The target is an NAD(P)-dependent oxidoreductase from Corynebacterium frankenforstense.

Target sequence: MKFAVIGANGKAGSRIAAEATSRGHDVTAVTTIADALAGTDARLIVVGCAGSLFIDEAHSTMLAETPDFPEAFLPVARGQIRQLETLRGREDVRWTFISPAADFRADGERTGSYVQAGEEFTTDAEGVSAISYADYAVGLVDEAEAEGDAAHVNERITLVVQCAPSSCTRRGPACRTGPSRRSCSRRGRPPGAAARNRG

Starting antibody Fv, numbered sequentially along each chain: VH: QVQLVQSGSELKKPGASVKVSCKASGYTFTHYDIHWVRQAPGQGLEWMGWIRPGDGLTTYADDFKGRFVFSLDTSVSTAYLQISSLKAEDTAVYYCARSSIGFGTFHYWGQGTLVTVSS VL: DIVMTQSPLSLPVTPGEPASISCKSSQSLYSDSYNASALAWYLQKPGQSPQLLIYWASLRASGVPDRFSGSGSGTDFTLKISRVEAEDVGVYYCKQDRPSFAFGQGTKLEIK

Every structure and binding effect described here was predicted rather than measured.

## Step 1: The third loops

With VH S to T at position 100, VH G to A at 102 and VL R to N at 98, binding was expected to stay level with the starting design, our incumbent. VH T100 traded a hydrogen bond to target D68 for packing, and VH A102 set its methyl against target L63 and F121. VL N98 lost a salt bridge to target D103 but escaped the like charge of target R105. Gains and losses may have cancelled as the pose shifted.

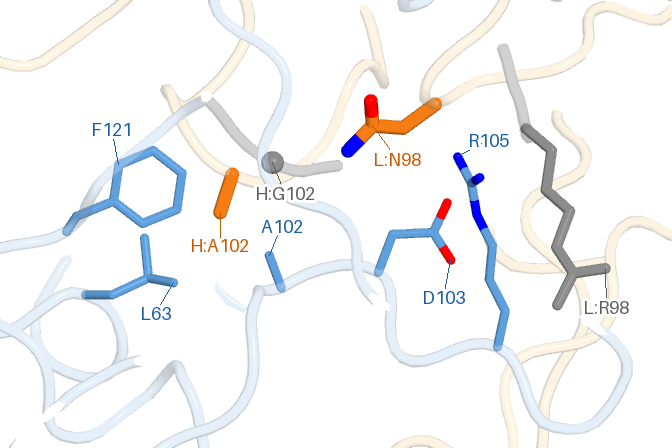
VH G to A at 102 and VL R to N at 98 near target L63, F121, D103 and R105, with old side chains gray, new ones orange and the target blue. In every panel, a dashed line is a polar contact in that particular model; only those that persist from model to model count as bonds in the text.

## Step 2: CDR-H2 and beyond

VH R to G at position 52, L to S at 57 and S to N at 100, with VL R to G at 98, probably impaired binding severely. No reliable pose emerged. Stripping the side chains that had met target A125 to G127 and D103 may have removed too much support at once.

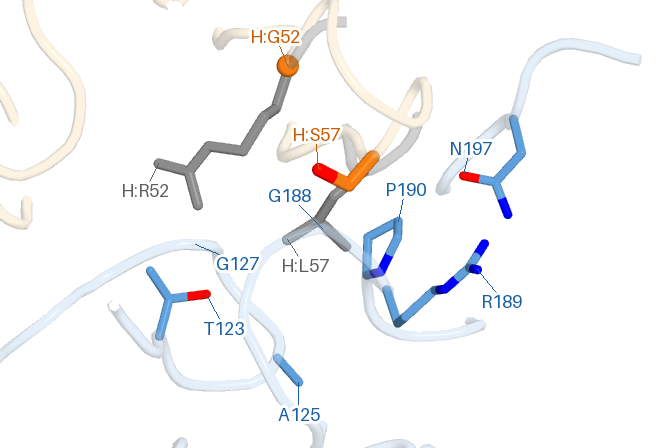
VH R to G at 52 and L to S at 57 near target T123, A125 and G127.

## Step 3: A proline

Following VH D to P at position 55, the target was predicted to be bound about as well as by the incumbent. The aspartate had only grazed target R198 and the proline made no lasting contact, so little seemed at stake.

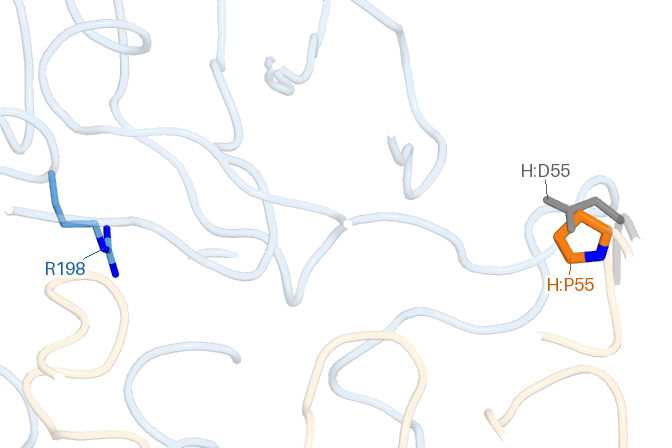
VH D to P at 55 beside target R198.

## Step 4: Rings in VH

Let's talk about VH H to Y at position 31, G to H at 104 and H to F at 107. Together they helped predicted binding and became the incumbent. In CDR-H1, Y31 kept the histidine's packing on target I55 and extended it to target D56 and T61. VH F107 still lay against target D68, while VH H104 found no steady partner. The larger ring at 31 was a plausible contributor, though never tested alone.

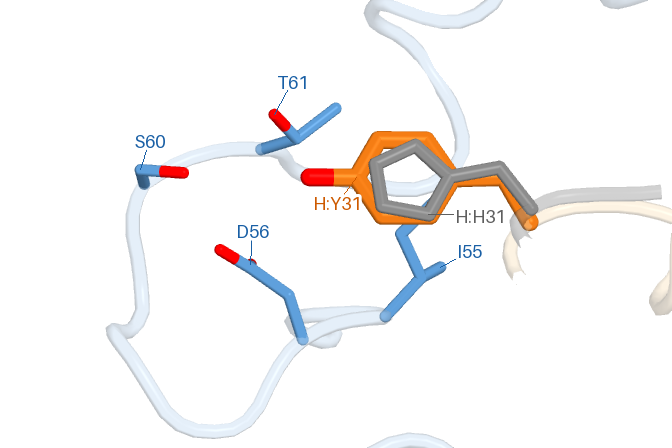
VH H to Y at 31 with target I55, D56 and T61.

## Step 5: Both chains

What VH Y to V at position 32 and L to R at 57, with VL S to G at 33 and F to Y at 101, did to modelled binding was weaken it. VH R57 exchanged packing on target A125 and E126 for hydrogen bonds to target T123 and the D124 backbone. VH V32 met target P67, but VH Y31 lost target D56 and VH F103 lost target L63. New polar bonds may not have repaid the lost packing.

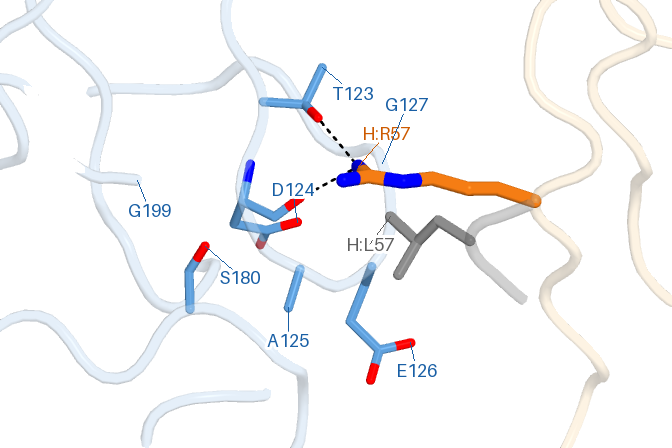
VH L to R at 57 along target T123 to G127.

## Step 6: Nonpolar replacements

Once VH Y to F at position 31 and R to P at 98 were combined with VL D to L at 32 and Y to V at 55, binding was expected to decrease. VH F31 kept the tyrosine's contacts, and VL L32 added target F104 and Y133. But VH P98 gave up the salt bridge to target D68, and VL V55 no longer reached target P70. Both losses fell on one target loop, a possible cause.

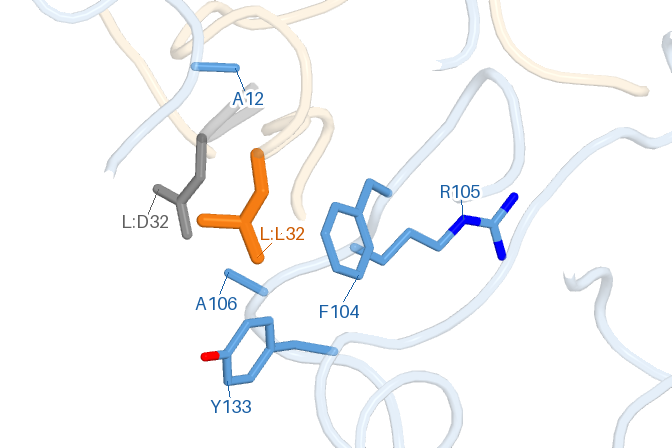
VL D to L at 32 among target F104, A106 and Y133.

## Step 7: Tyrosines and a valine

VH D to Y at position 55 and S to V at 100, with VL N to Y at 35 and F to Y at 101, probably impaired binding greatly. VL N35 had rested on target G13, where a large ring might not fit, but without a trustworthy pose that remained a guess.

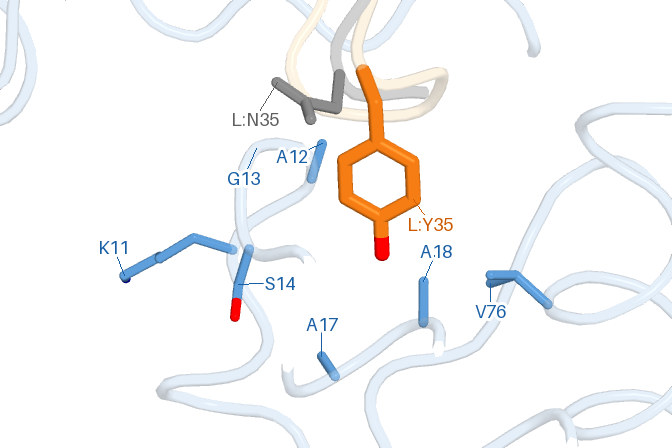
VL N to Y at 35 near target K11, G13 and S14.

## Step 8: Three loops

Following VH Y to I at position 32, VH T to H at 59 and VL S to M at 33, the target was predicted to be bound less well. VH H59 kept the hydrogen bond to the target E126 backbone, VH I32 met target P67, and VL M33 reached target C49, P100 and F104. Yet the pose moved, and the contacts with target D56 and L63 vanished, as in step 5.

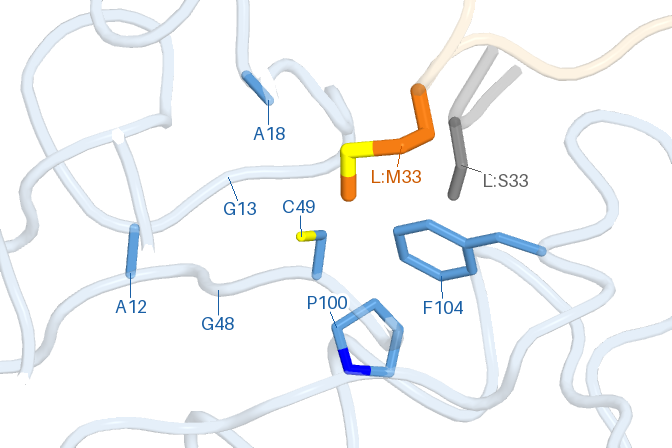
VL S to M at 33 with target C49, P100 and F104.

## Step 9: A serine in CDR-L1

Now consider VL S to I at position 31. It helped predicted binding and was carried forward. Like the serine, isoleucine only brushed target F104, now also skimming target D103. Its neighbours gained more: VL S33 packed on target F104 and VL Y34 on target A102. Perhaps the branched side chain settled the loop.

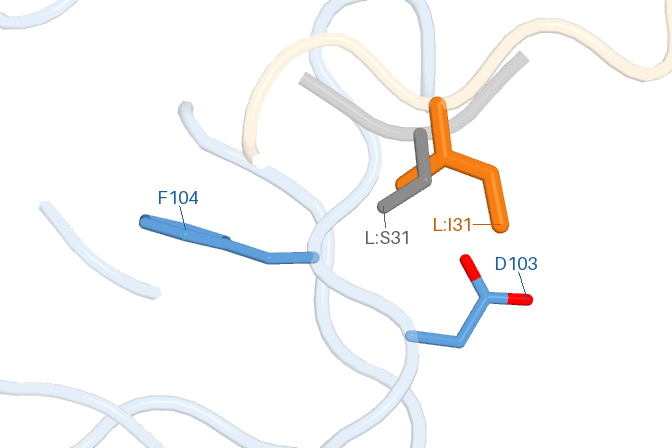
VL S to I at 31 beside target D103 and F104.

## Step 10: An acid and two rings

The computed effect of VH L to D at position 57, VH F to Y at 107 and VL W to F at 56 was to weaken binding. VL F56 preserved packing on target P70 and F73, and VH D57, like the leucine in this incumbent, made only glancing contacts. VH Y107 left target D68, and VL Y34 lost a hydrogen bond to the target A102 backbone. Either loss could have mattered.

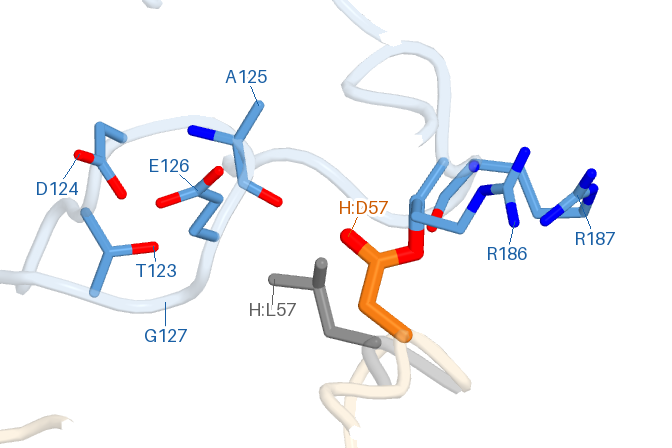
VH L to D at 57 near target A125, R186 and R187.

## Step 11: Small side chains

Once VH G to D at position 54 and S to A at 99 joined VL N to D at 35 and D to N at 97, binding was expected to increase, making this the incumbent. Only VL D35 contacted the target steadily, turning a faint touch on target S14 into packing and a hydrogen bond. A carboxylate is a good acceptor for a serine hydroxyl. VH R52 also gained a hydrogen bond to target T123, so the credit could not be assigned.

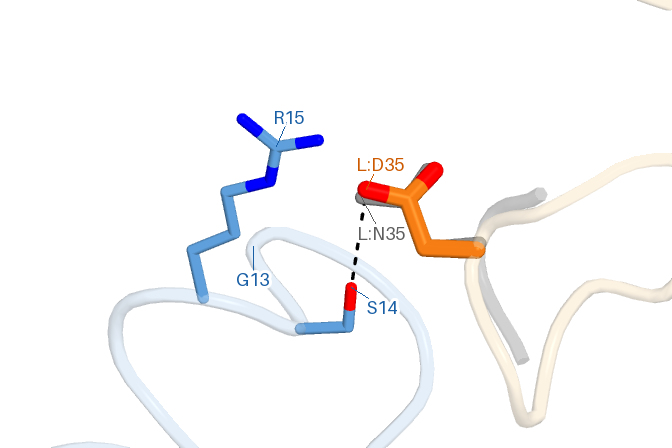
VL N to D at 35 with target G13, S14 and R15.

## Step 12: Charged positions

VH R to K at position 98, with VL D to I at 35 and R to L at 98, probably impaired binding sharply. VH K98 kept the salt bridge to target D68, but the nonpolar VL replacements forfeited the bonds to target S14 and D103. The D103 bridge had also gone in step 1 without a net penalty, so its loss alone seemed an incomplete explanation.

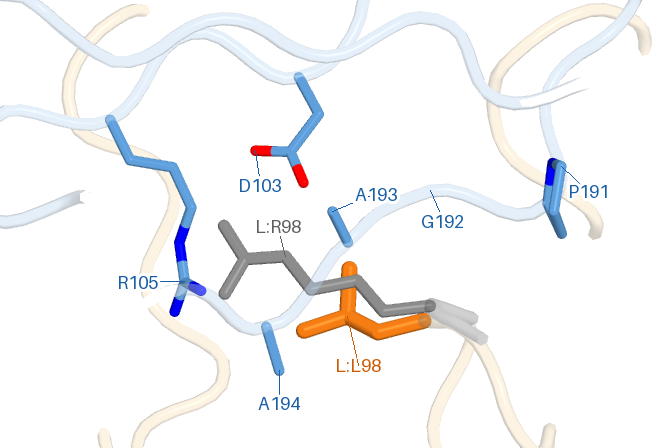
VL R to L at 98 near target D103 and R105.

## Step 13: CDR-H2 and VL

Following VH R to L at position 52 and L to V at 57, with VL S to L at 28 and P to E at 99, predicted binding matched the incumbent's, which stayed. Hydrogen bonds to target T123 and E126 disappeared, and VH V57 barely reached target A125. Perhaps in compensation, VH L52 packed on target G127, R196 and R198, while VL E99 swapped packing on target V128 for a salt bridge to target R105.

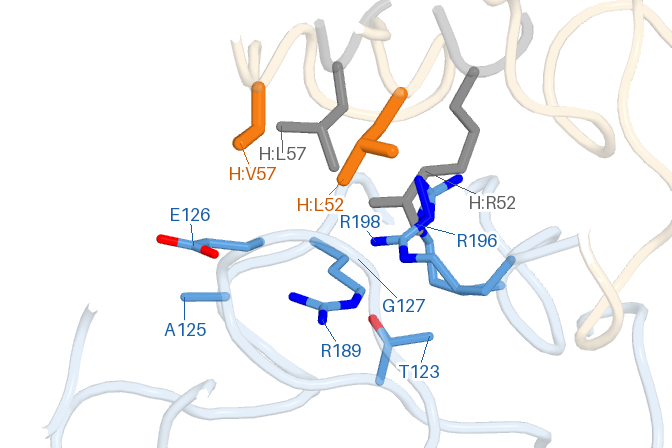
VH R to L at 52 and L to V at 57 near target A125, G127, R196 and R198.

## Step 14: Trimming side chains

Let's turn to VH R to Q at position 52, VH I to V at 101 and VL Y to F at 55. They hurt predicted binding badly. VL F55 still covered target P70, but VH Q52 lost the bond to target T123 without the packing that leucine had supplied. VH V101, one carbon shorter, held target L63 and F121 but lost target I55, possibly underfilling that hydrophobic patch.

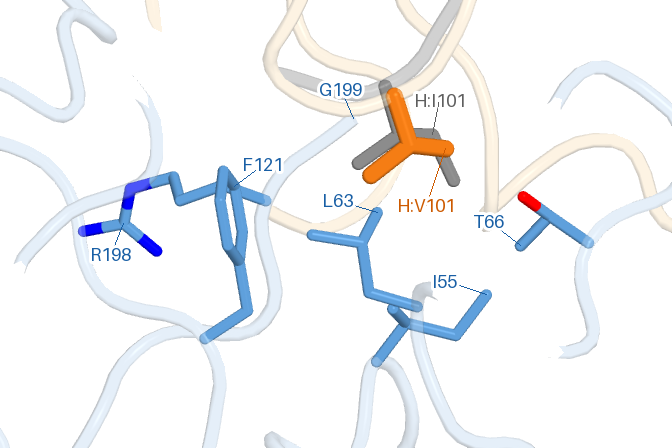
VH I to V at 101 among target I55, L63 and F121.

## Step 15: A lysine in CDR-H1

What VH Y to K at position 32 did to modelled binding was weaken it. The tyrosine had only skimmed target T66 to D68, whereas lysine hydrogen-bonded to the target I55 backbone. The pose shifted, and VH R98 lost its salt bridge to target D68. Valine and isoleucine here had also accompanied declines, suggesting that the ring helped position its neighbours.

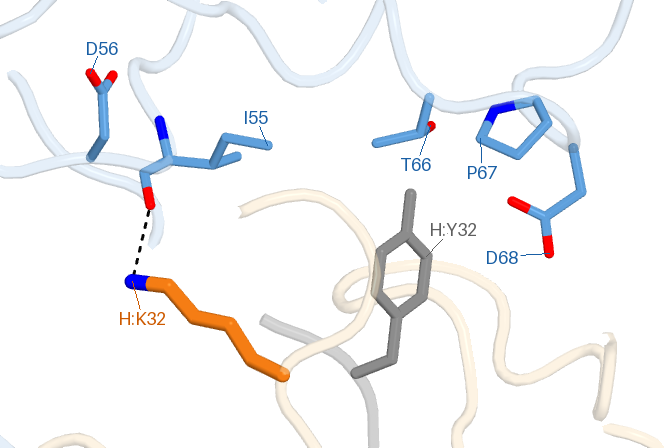
VH Y to K at 32 near target I55, P67 and D68.

## Step 16: A valine in CDR-L1

With VL Y to V at position 34, binding was expected to decrease. Valine still packed on target F73, but the pose moved and VH F103 lost target L63 and F69. The tyrosine's bulk may have supported packing across both chains.

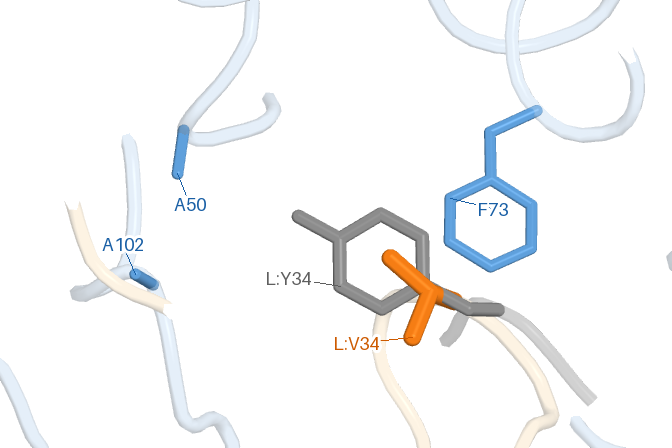
VL Y to V at 34 with target A50, F73 and A102.

## Step 17: Two charges and a ring

VH Y to D at position 31 and Y to F at 108, with VL I to R at 31, probably impaired binding. VL R31 gained a salt bridge to target D103, and VH 108 still only grazed target D68. VH D31, however, surrendered the ring's packing on target I55 and D56. An acid plausibly suited neither that greasy side chain nor that like charge.

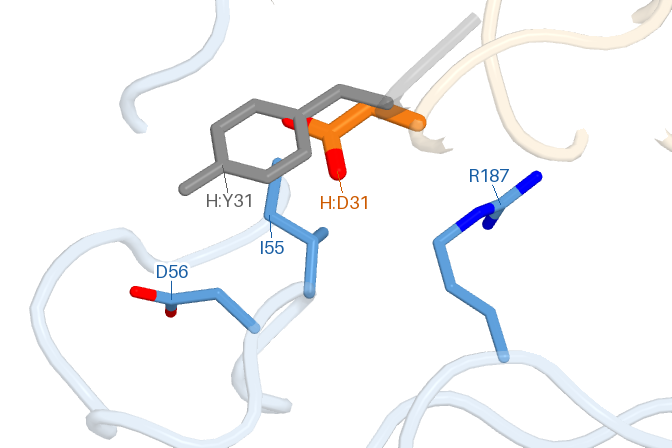
VH Y to D at 31 near target I55 and D56.

## The design and its interface

The best design combined steps 4, 9 and 11, and was predicted to bind far better than the start, with a confidently modelled interface.

Final sequences: VH: QVQLVQSGSELKKPGASVKVSCKASGYTFTYYDIHWVRQAPGQGLEWMGWIRPDDGLTTYADDFKGRFVFSLDTSVSTAYLQISSLKAEDTAVYYCARASIGFHTFFYWGQGTLVTVSS VL: DIVMTQSPLSLPVTPGEPASISCKSSQSLYIDSYDASALAWYLQKPGQSPQLLIYWASLRASGVPDRFSGSGSGTDFTLKISRVEAEDVGVYYCKQNRPSFAFGQGTKLEIK

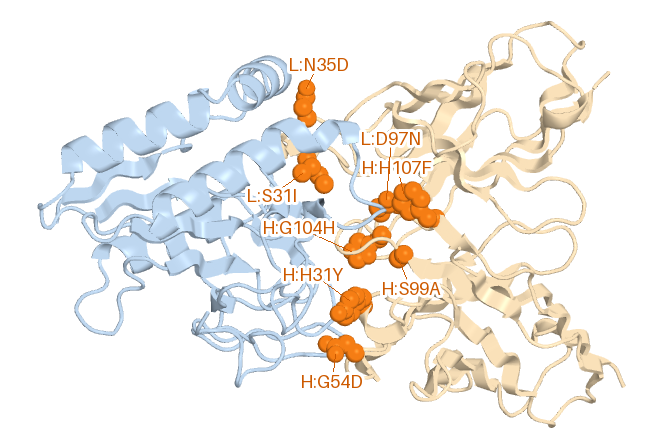
The final complex, with the target pale blue, the binder pale orange and changed side chains as orange spheres.

The predictions favored hydrophobic bulk over target I55, L63, F69 and F121, supplied by VH Y31, I101 and F103. Target P70 and F73 were covered by VL rings at 34, 55 and 56, and target D68 by VH R98 and F107. Around these, VH W50, R52, L57 and T59 held the target's T123 to V128 loop, and VL R98 paired with target D103, although this periphery tolerated some exchange.

In CDR-L1, the favored choices were isoleucine at 31 and, less certainly, a small acceptor at 35 facing target S14. The clearest things to avoid were lysine in place of VH Y32 and valine in place of VL Y34. Combined replacements also cautioned against an acid at VH 31 or a shorter side chain at VH 101. Overall, the predictions favored preserving the central packing over adding bonds that displaced it.